Design review of a minibinder against a Mortierellaceae SWIM-type domain-containing protein

The target was a SWIM-type domain-containing protein from Mortierellaceae.

Target sequence: MSQPHLPYTPRAVDALQALLNSVAEAGEFTDDYIMVLTTLCGQFGDLENTVVMGALRLLDMSDSVEKITAERSRRYLYKVRDIEMENMFYVCRPSQRYCSCGKFLQVLSSDAIVCEHVLAAQLTGALGALKESVVSDKDFLEHS

Starting binder: PSPGIIRLFKAMKKYIGDDKTFKALKRMVDNTKTTEEAKRVLYENRDELIDLLLLRLENMKKQQ

Structure prediction before any mutation:
Amino acid sequence: MSQPHLPYTPRAVDALQALLNSVAEAGEFTDDYIMVLTTLCGQFGDLENTVVMGALRLLDMSDSVEKITAERSRRYLYKVRDIEMENMFYVCRPSQRYCSCGKFLQVLSSDAIVCEHVLAAQLTGALGALKESVVSDKDFLEHS
Amino acid sequence: PSPGIIRLFKAMKKYIGDDKTFKALKRMVDNTKTTEEAKRVLYENRDELIDLLLLRLENMKKQQ
Repeated sequence: MSQPHLPYTPRAVDALQALLNSVAEAGEFTDDYIMVLTTLCGQFGDLENTVVMGALRLLDMSDSVEKITAERSRRYLYKVRDIEMENMFYVCRPSQRYCSCGKFLQVLSSDAIVCEHVLAAQLTGALGALKESVVSDKDFLEHS
Repeated sequence: PSPGIIRLFKAMKKYIGDDKTFKALKRMVDNTKTTEEAKRVLYENRDELIDLLLLRLENMKKQQ
């Protein structure tokens, strides 16, 4: 109850990106990487390891993450499946720290640096396992 | 400490347990009486922990 709102911590975001780059260079998401990521998320409040485990469950699902790119503008977003609800998807824009799951709206009252959906999209991208679609710029607006 | 904090330190010990900063942090957390005190200690030392994690990532790259 006495814990104030925590300031944005750009070093934590940089560390996450460094981890993602290392995974991409290695081509695999090993237990060593999982433990580093668990430690990073844990020191920023995810002591029950819900974000990393949620992302791992999504990675185990076929086609859980799709990257959608607008043909002419080259804007893109990710659609990430809900783990439990069939036909439920979240729209994620990692560069804007956004996910339609609502974690972004909780930033002022939460220590979390990332949600499981954004993390799943970033890891799937790092592993080269994205399902990718290119759509017209008109159709892209409908996915937004 | 809560079960979540115990698990976090077990994970950290496997990868950075020999570091003097980790050992000092563990002592500080072990001396806390509540989960909220432990969380505050972790947050206050976040930059040092991030430095250790980045060093671990660097070392993992050298083994590739």

All structures and effects on binding described here were computed, not measured.

The first mutant changed the starting design, the initial reference, by Leu54→Pro. This helix 3 leucine had rested on the target's Ala15. In the presence of proline, predicted binding appeared diminished. No reliable pose emerged, possibly because proline disrupts helices, and leucine stayed.

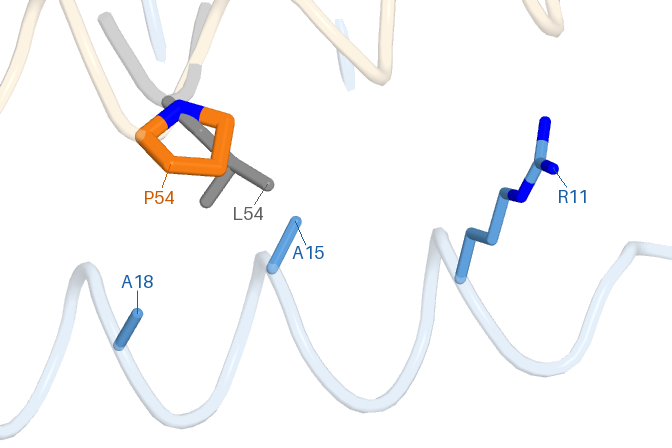
Leu54→Pro near target Arg11, Ala15 and Ala18, with the old side chain gray, the new one orange and target residues blue. Only one of the repeated predictions is pictured each time, with dashes for its possible hydrogen bonds; the discussion ignores those that don't recur across predictions.

Leu57→Arg replaced a helix 3 residue nestled among the target's Ala18, Leu19, Tyr33 and Val36. For predicted binding, the change was very harmful and was dropped. The binder could not be placed with confidence; this hydrophobic patch probably could not accommodate a charge.

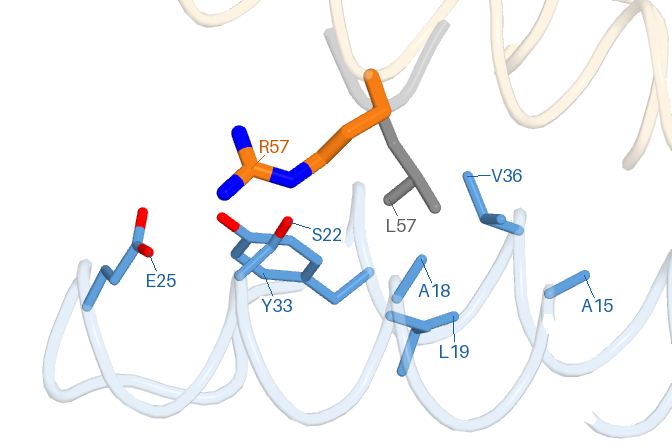
Leu57→Arg, overlaid on the earlier pose, near target Ala18, Leu19, Tyr33 and Val36.

Met12→Arg altered a helix 1 contact with the target's Thr39. The mutant was predicted to outbind the reference and replaced it. The pose shifted: Arg12 lay against target Met35, binder Leu8 left Thr39, and binder Ser2, Pro3 and Gly4 reached target Asp60. This new anchorage may explain the gain.

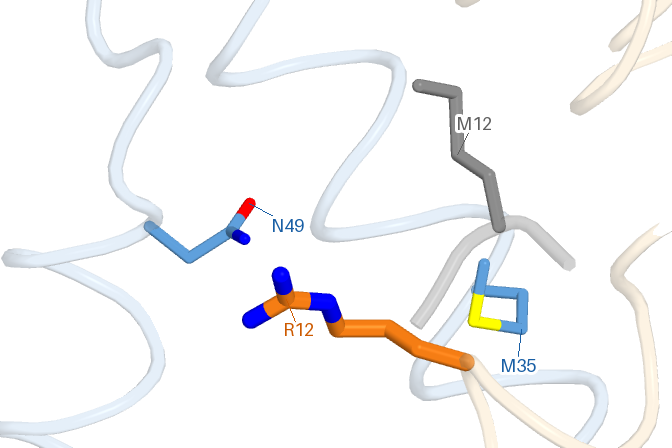
Met12→Arg near target Met35 and Asn49, with the old binder overlaid on the new pose.

A mutant combining Arg12→Glu and Leu49→Val was built next, altering contacts with the target's Met35 and Gln43, respectively. It was predicted to be neither clearly stronger nor weaker, so the reference stood. Val49 still touched Gln43, but Glu12 found no stable partner, the pose shifted and the hold on target Asp60 vanished. Either both changes mattered little or their effects cancelled.

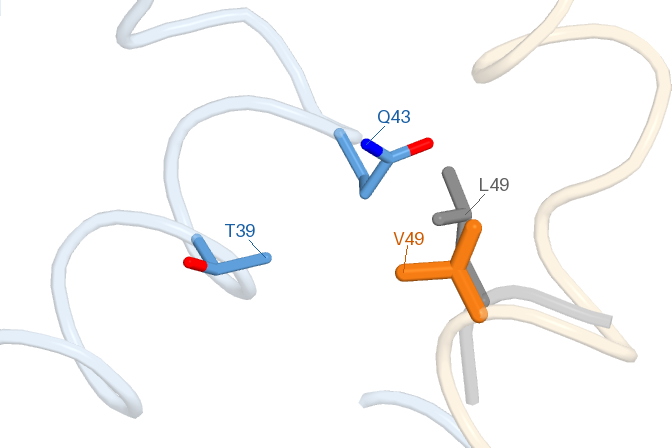
Leu49→Val near target Thr39 and Gln43.

Met60→Tyr put a ring where helix 3 met the target's Asp32 and Tyr33. Following the change, the modelled complex was less stable, and methionine stayed. Tyr60 kept both contacts and added target Val36, but binder Arg56 lost its salt bridge to Asp32. The rigid ring may have crowded its neighbors.

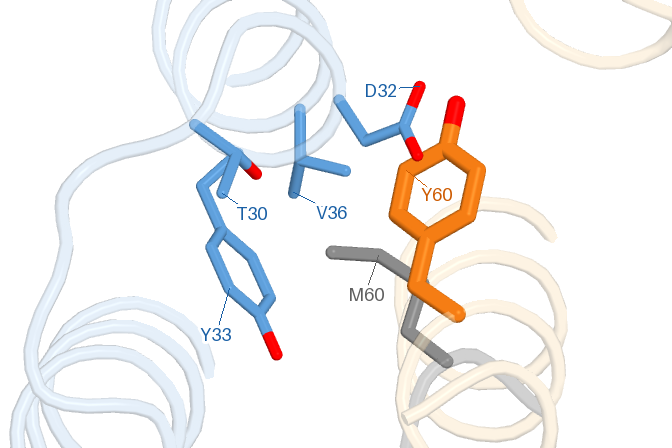
Met60→Tyr near target Asp32, Tyr33 and Val36.

Leu49→Val was then tested alone, shortening the helix 3 side chain against the target's Gln43. With valine present, predicted binding appeared greatly enhanced, and this mutant became the reference. Val49 retained Gln43, while binder Leu8 gained target Ile34, Val52 and Leu56, and binder Thr21 and Leu25 left target Thr39. The smaller residue perhaps let helix 1 settle onto a hydrophobic surface. By implication, Glu12 had masked this benefit.

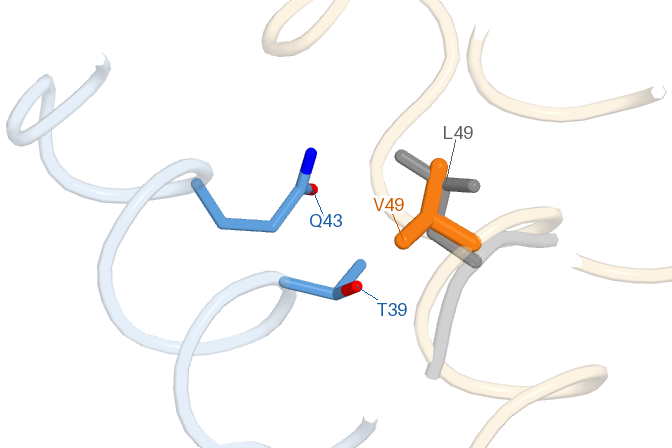
Leu49→Val near target Thr39 and Gln43.

Ser2→Tyr enlarged an N-terminal residue that had hydrogen-bonded to the target's Asp60. For computed binding, it was highly detrimental and was discarded. Tyr2 leaned on target Arg57 instead, and binder Leu8 lost target Ile34, Val52 and Leu56. A small hydroxyl side chain seemed better suited to holding helix 1 in place.

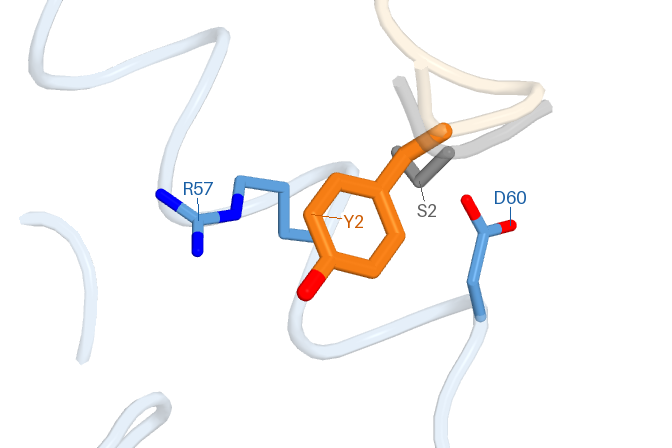
Ser2→Tyr near target Arg57 and Asp60.

Leu8→Ala and Asp47→Lys came together. Leu8 had touched the target's Ile34, Val52, Met53 and Leu56, while Asp47 had formed a salt bridge with target Arg11. The mutant fell far short of the reference in predicted binding, and neither change was kept. Ala8 retained only Met53, and Lys47 lay on target Tyr8 without the bridge. Lost packing and charge reversal were both plausible causes, but were not separated.

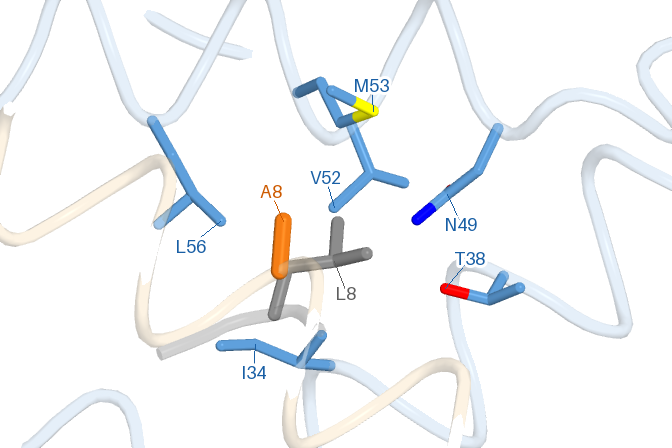
Leu8→Ala near target Ile34, Val52, Met53 and Leu56.

The Met60→Arg mutant revisited the contact with the target's Asp32 and Tyr33. It was predicted to bind about as well as the reference, which was retained. Arg60 touched Asp32 without forming a salt bridge and lost Tyr33, while binder Asp19 came close to the like-charged Asp32. A flexible chain seemed to fit here better than tyrosine's ring, though the charge brought no net benefit.

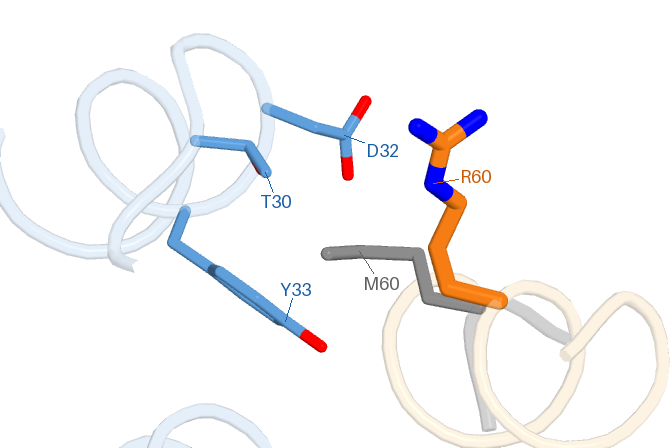
Met60→Arg near target Asp32 and Tyr33.

Arg7→Leu replaced a helix 1 residue that had formed a salt bridge with the target's Asp31, hydrogen-bonded to its Phe29 backbone and touched its Ile34. After the change, the modelled complex was much less stable, so arginine stayed. Leu7 met target Leu47 instead, and binder Pro3 and Leu8 lost target Asp60 and Val52, respectively. Arginine's polar bonds, which leucine cannot make, probably oriented the helix.

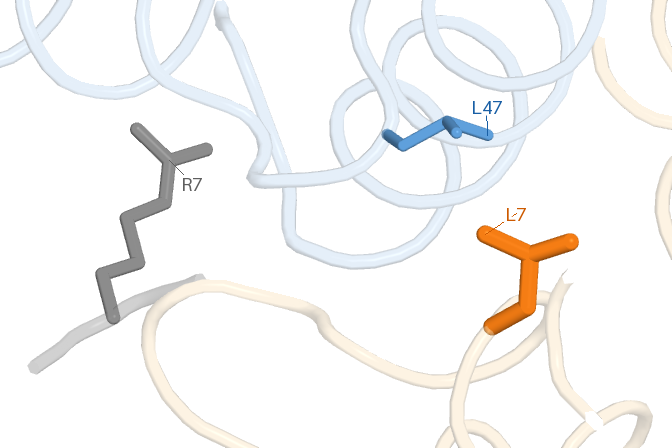
Arg7→Leu near target Leu47, with the old binder overlaid on the new pose.

Gln64→Lys altered the binder's last residue, which had touched the target's Ala26 and hydrogen-bonded to its Tyr33. With lysine there, predicted binding appeared reduced, and the change was dropped. Lys64 made no lasting contact, suggesting that glutamine's neutral amide suited this edge better.

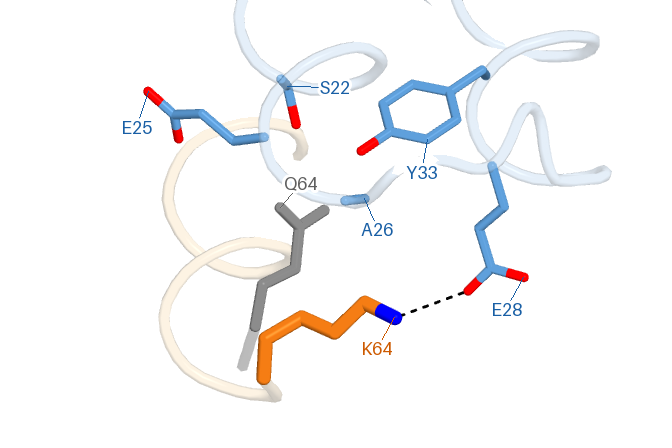
Gln64→Lys near target Glu25, Ala26 and Tyr33.

Phe22→Tyr added a hydroxyl to a helix 2 ring lying on the target's Met35 and Val36. For predicted binding, this was very damaging, and phenylalanine stayed. Tyr22 kept only Met35, and binder Leu42 lost its backbone hydrogen bond to target Gln43. The hydroxyl was probably a poor match for these nonpolar surroundings.

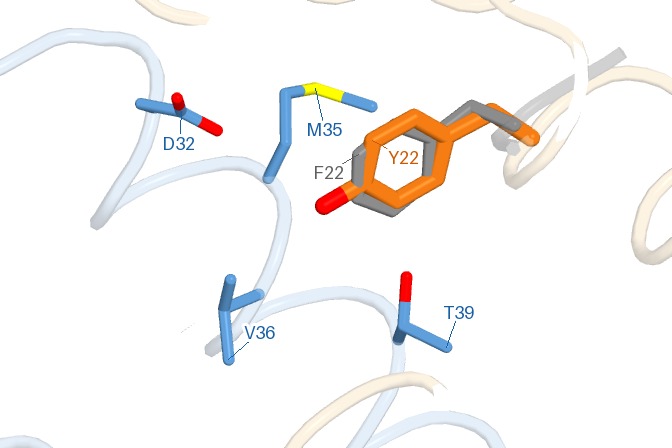
Phe22→Tyr near target Asp32, Met35, Val36 and Thr39.

Ile5→Val and Lys61→Arg were paired. Ile5, in helix 1, had contacted the target's Met53 and Arg57; Lys61, in helix 3, had only grazed target Glu25. The mutant was predicted to outbind the reference, and both changes were carried forward. Val5 kept the same partners, Arg61 formed a salt bridge with Glu25 and touched target Ser22, and binder Leu8 added target Asn49. The bridge may have helped, but neither change was tested alone.

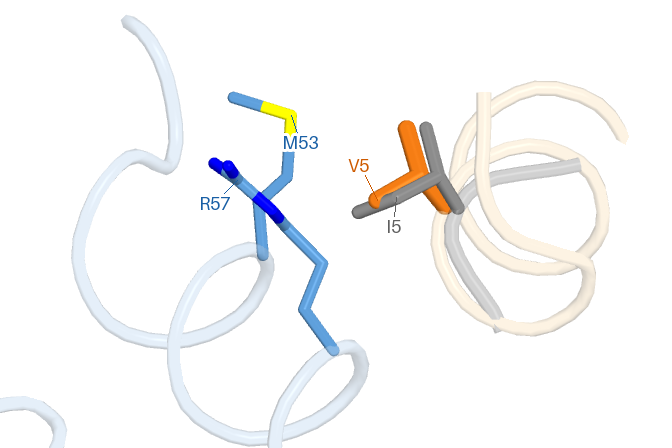
Ile5→Val near target Met53 and Arg57.

The Arg46→Phe mutant replaced a helix 3 residue resting on the target's Tyr8. It was the weaker binder in the prediction and was set aside. Phe46 spread over target Leu6, Pro7, Thr9, Arg11 and Ala12, but left Tyr8, and binder Leu8 lost target Thr38. Broader contact did not help, and the reason was unclear.

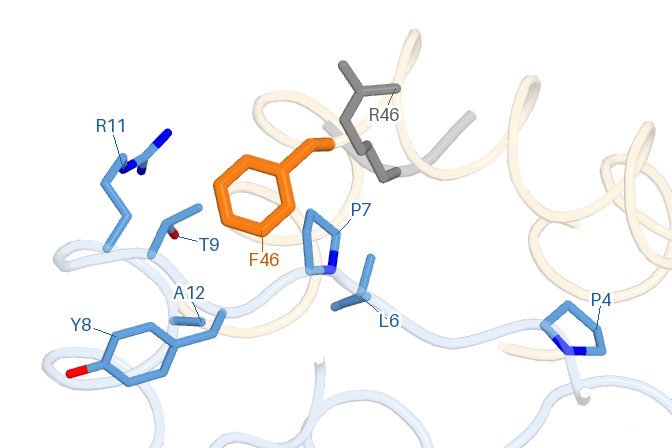
Arg46→Phe near target Leu6, Pro7, Tyr8, Thr9, Arg11 and Ala12.

Tyr15→Leu and Met60→Gln both bordered the target's Asp32. Tyr15 had hydrogen-bonded to its side chain and backbone and touched target Asp31 and Met35; Met60 had touched Asp32 and target Tyr33. Following these changes, the modelled complex was far less stable, and both were dropped. Leu15 kept only Met35, Gln60 hydrogen-bonded to Asp32 but lost Tyr33, and binder Asp19 approached Asp32. Losing tyrosine's hydrogen bonds was a plausible cause, though not an isolated one.

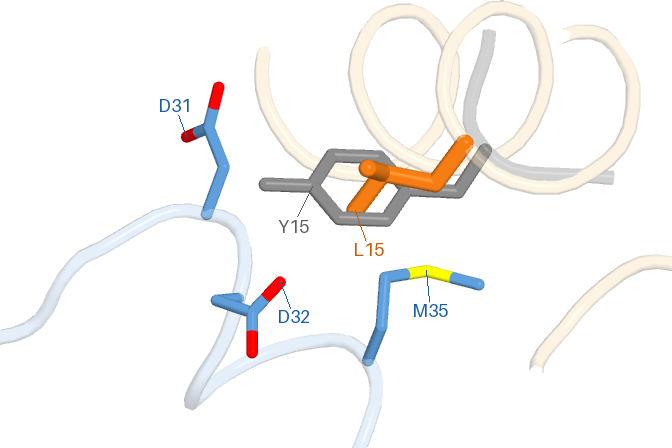
Tyr15→Leu near target Asp31, Asp32 and Met35.

Arg12→Ser shortened a side chain that by then lay on the target's Met35 and hydrogen-bonded to its Thr38. In the presence of serine, predicted binding appeared sharply diminished, and arginine stayed. Ser12 still touched Met35 but lost Thr38. Arginine's combination of reach and hydrogen-bond donors, which methionine, glutamate and serine all lack, probably suited this site.

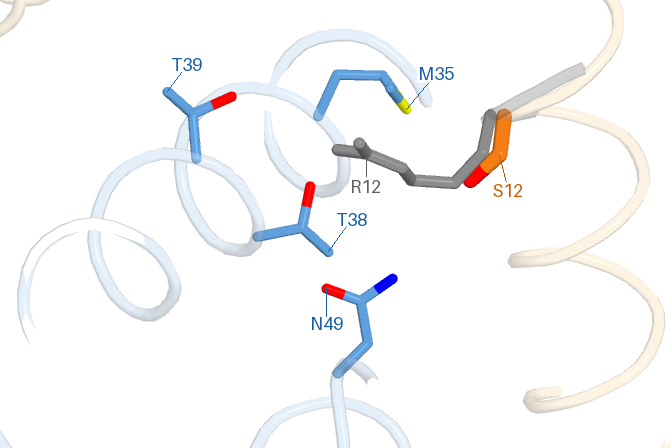
Arg12→Ser near target Met35 and Thr38.

The best design carried Ile5→Val, Met12→Arg, Leu49→Val and Lys61→Arg, and was predicted to bind far better than the starting binder.

Final binder: PSPGVIRLFKARKKYIGDDKTFKALKRMVDNTKTTEEAKRVLYENRDEVIDLLLLRLENMRKQQ

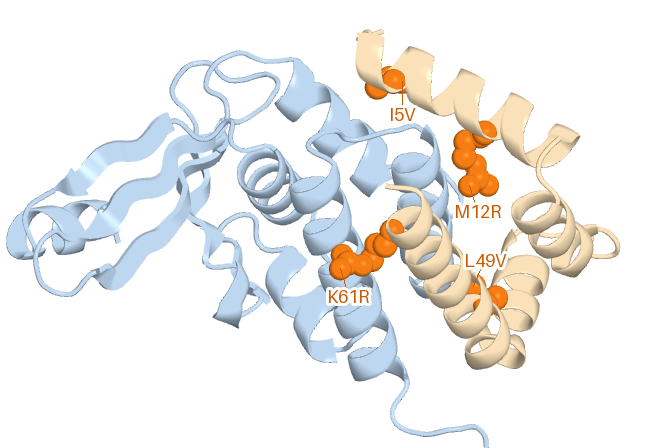
The final complex, with the target pale blue, the binder pale orange and side chains differing from the start as orange spheres.

Overall, the predictions favored a nonpolar center: binder Leu57 among target Ala18, Leu19, Tyr33 and Val36, Leu54 on target Ala15, Phe22 on target Met35 and Val36, and a compact Val49 beside target Gln43. Around it they favored specific polar partners: binder Ser2 for target Asp60, Arg7 for Asp31, Arg12 for Thr38 and Gln64 for Tyr33. Evidence from paired changes was less certain, but supported binder Leu8 on the target patch around Val52, Tyr15 at target Asp32, and salt bridges from binder Asp47 and Arg61 to target Arg11 and Glu25. The predictions argued against proline at binder position 54, charge at 57, a hydroxyl at 22, a short or acidic residue at 12, and the aromatic rings tried at 2, 46 and 60, even where those rings added contacts.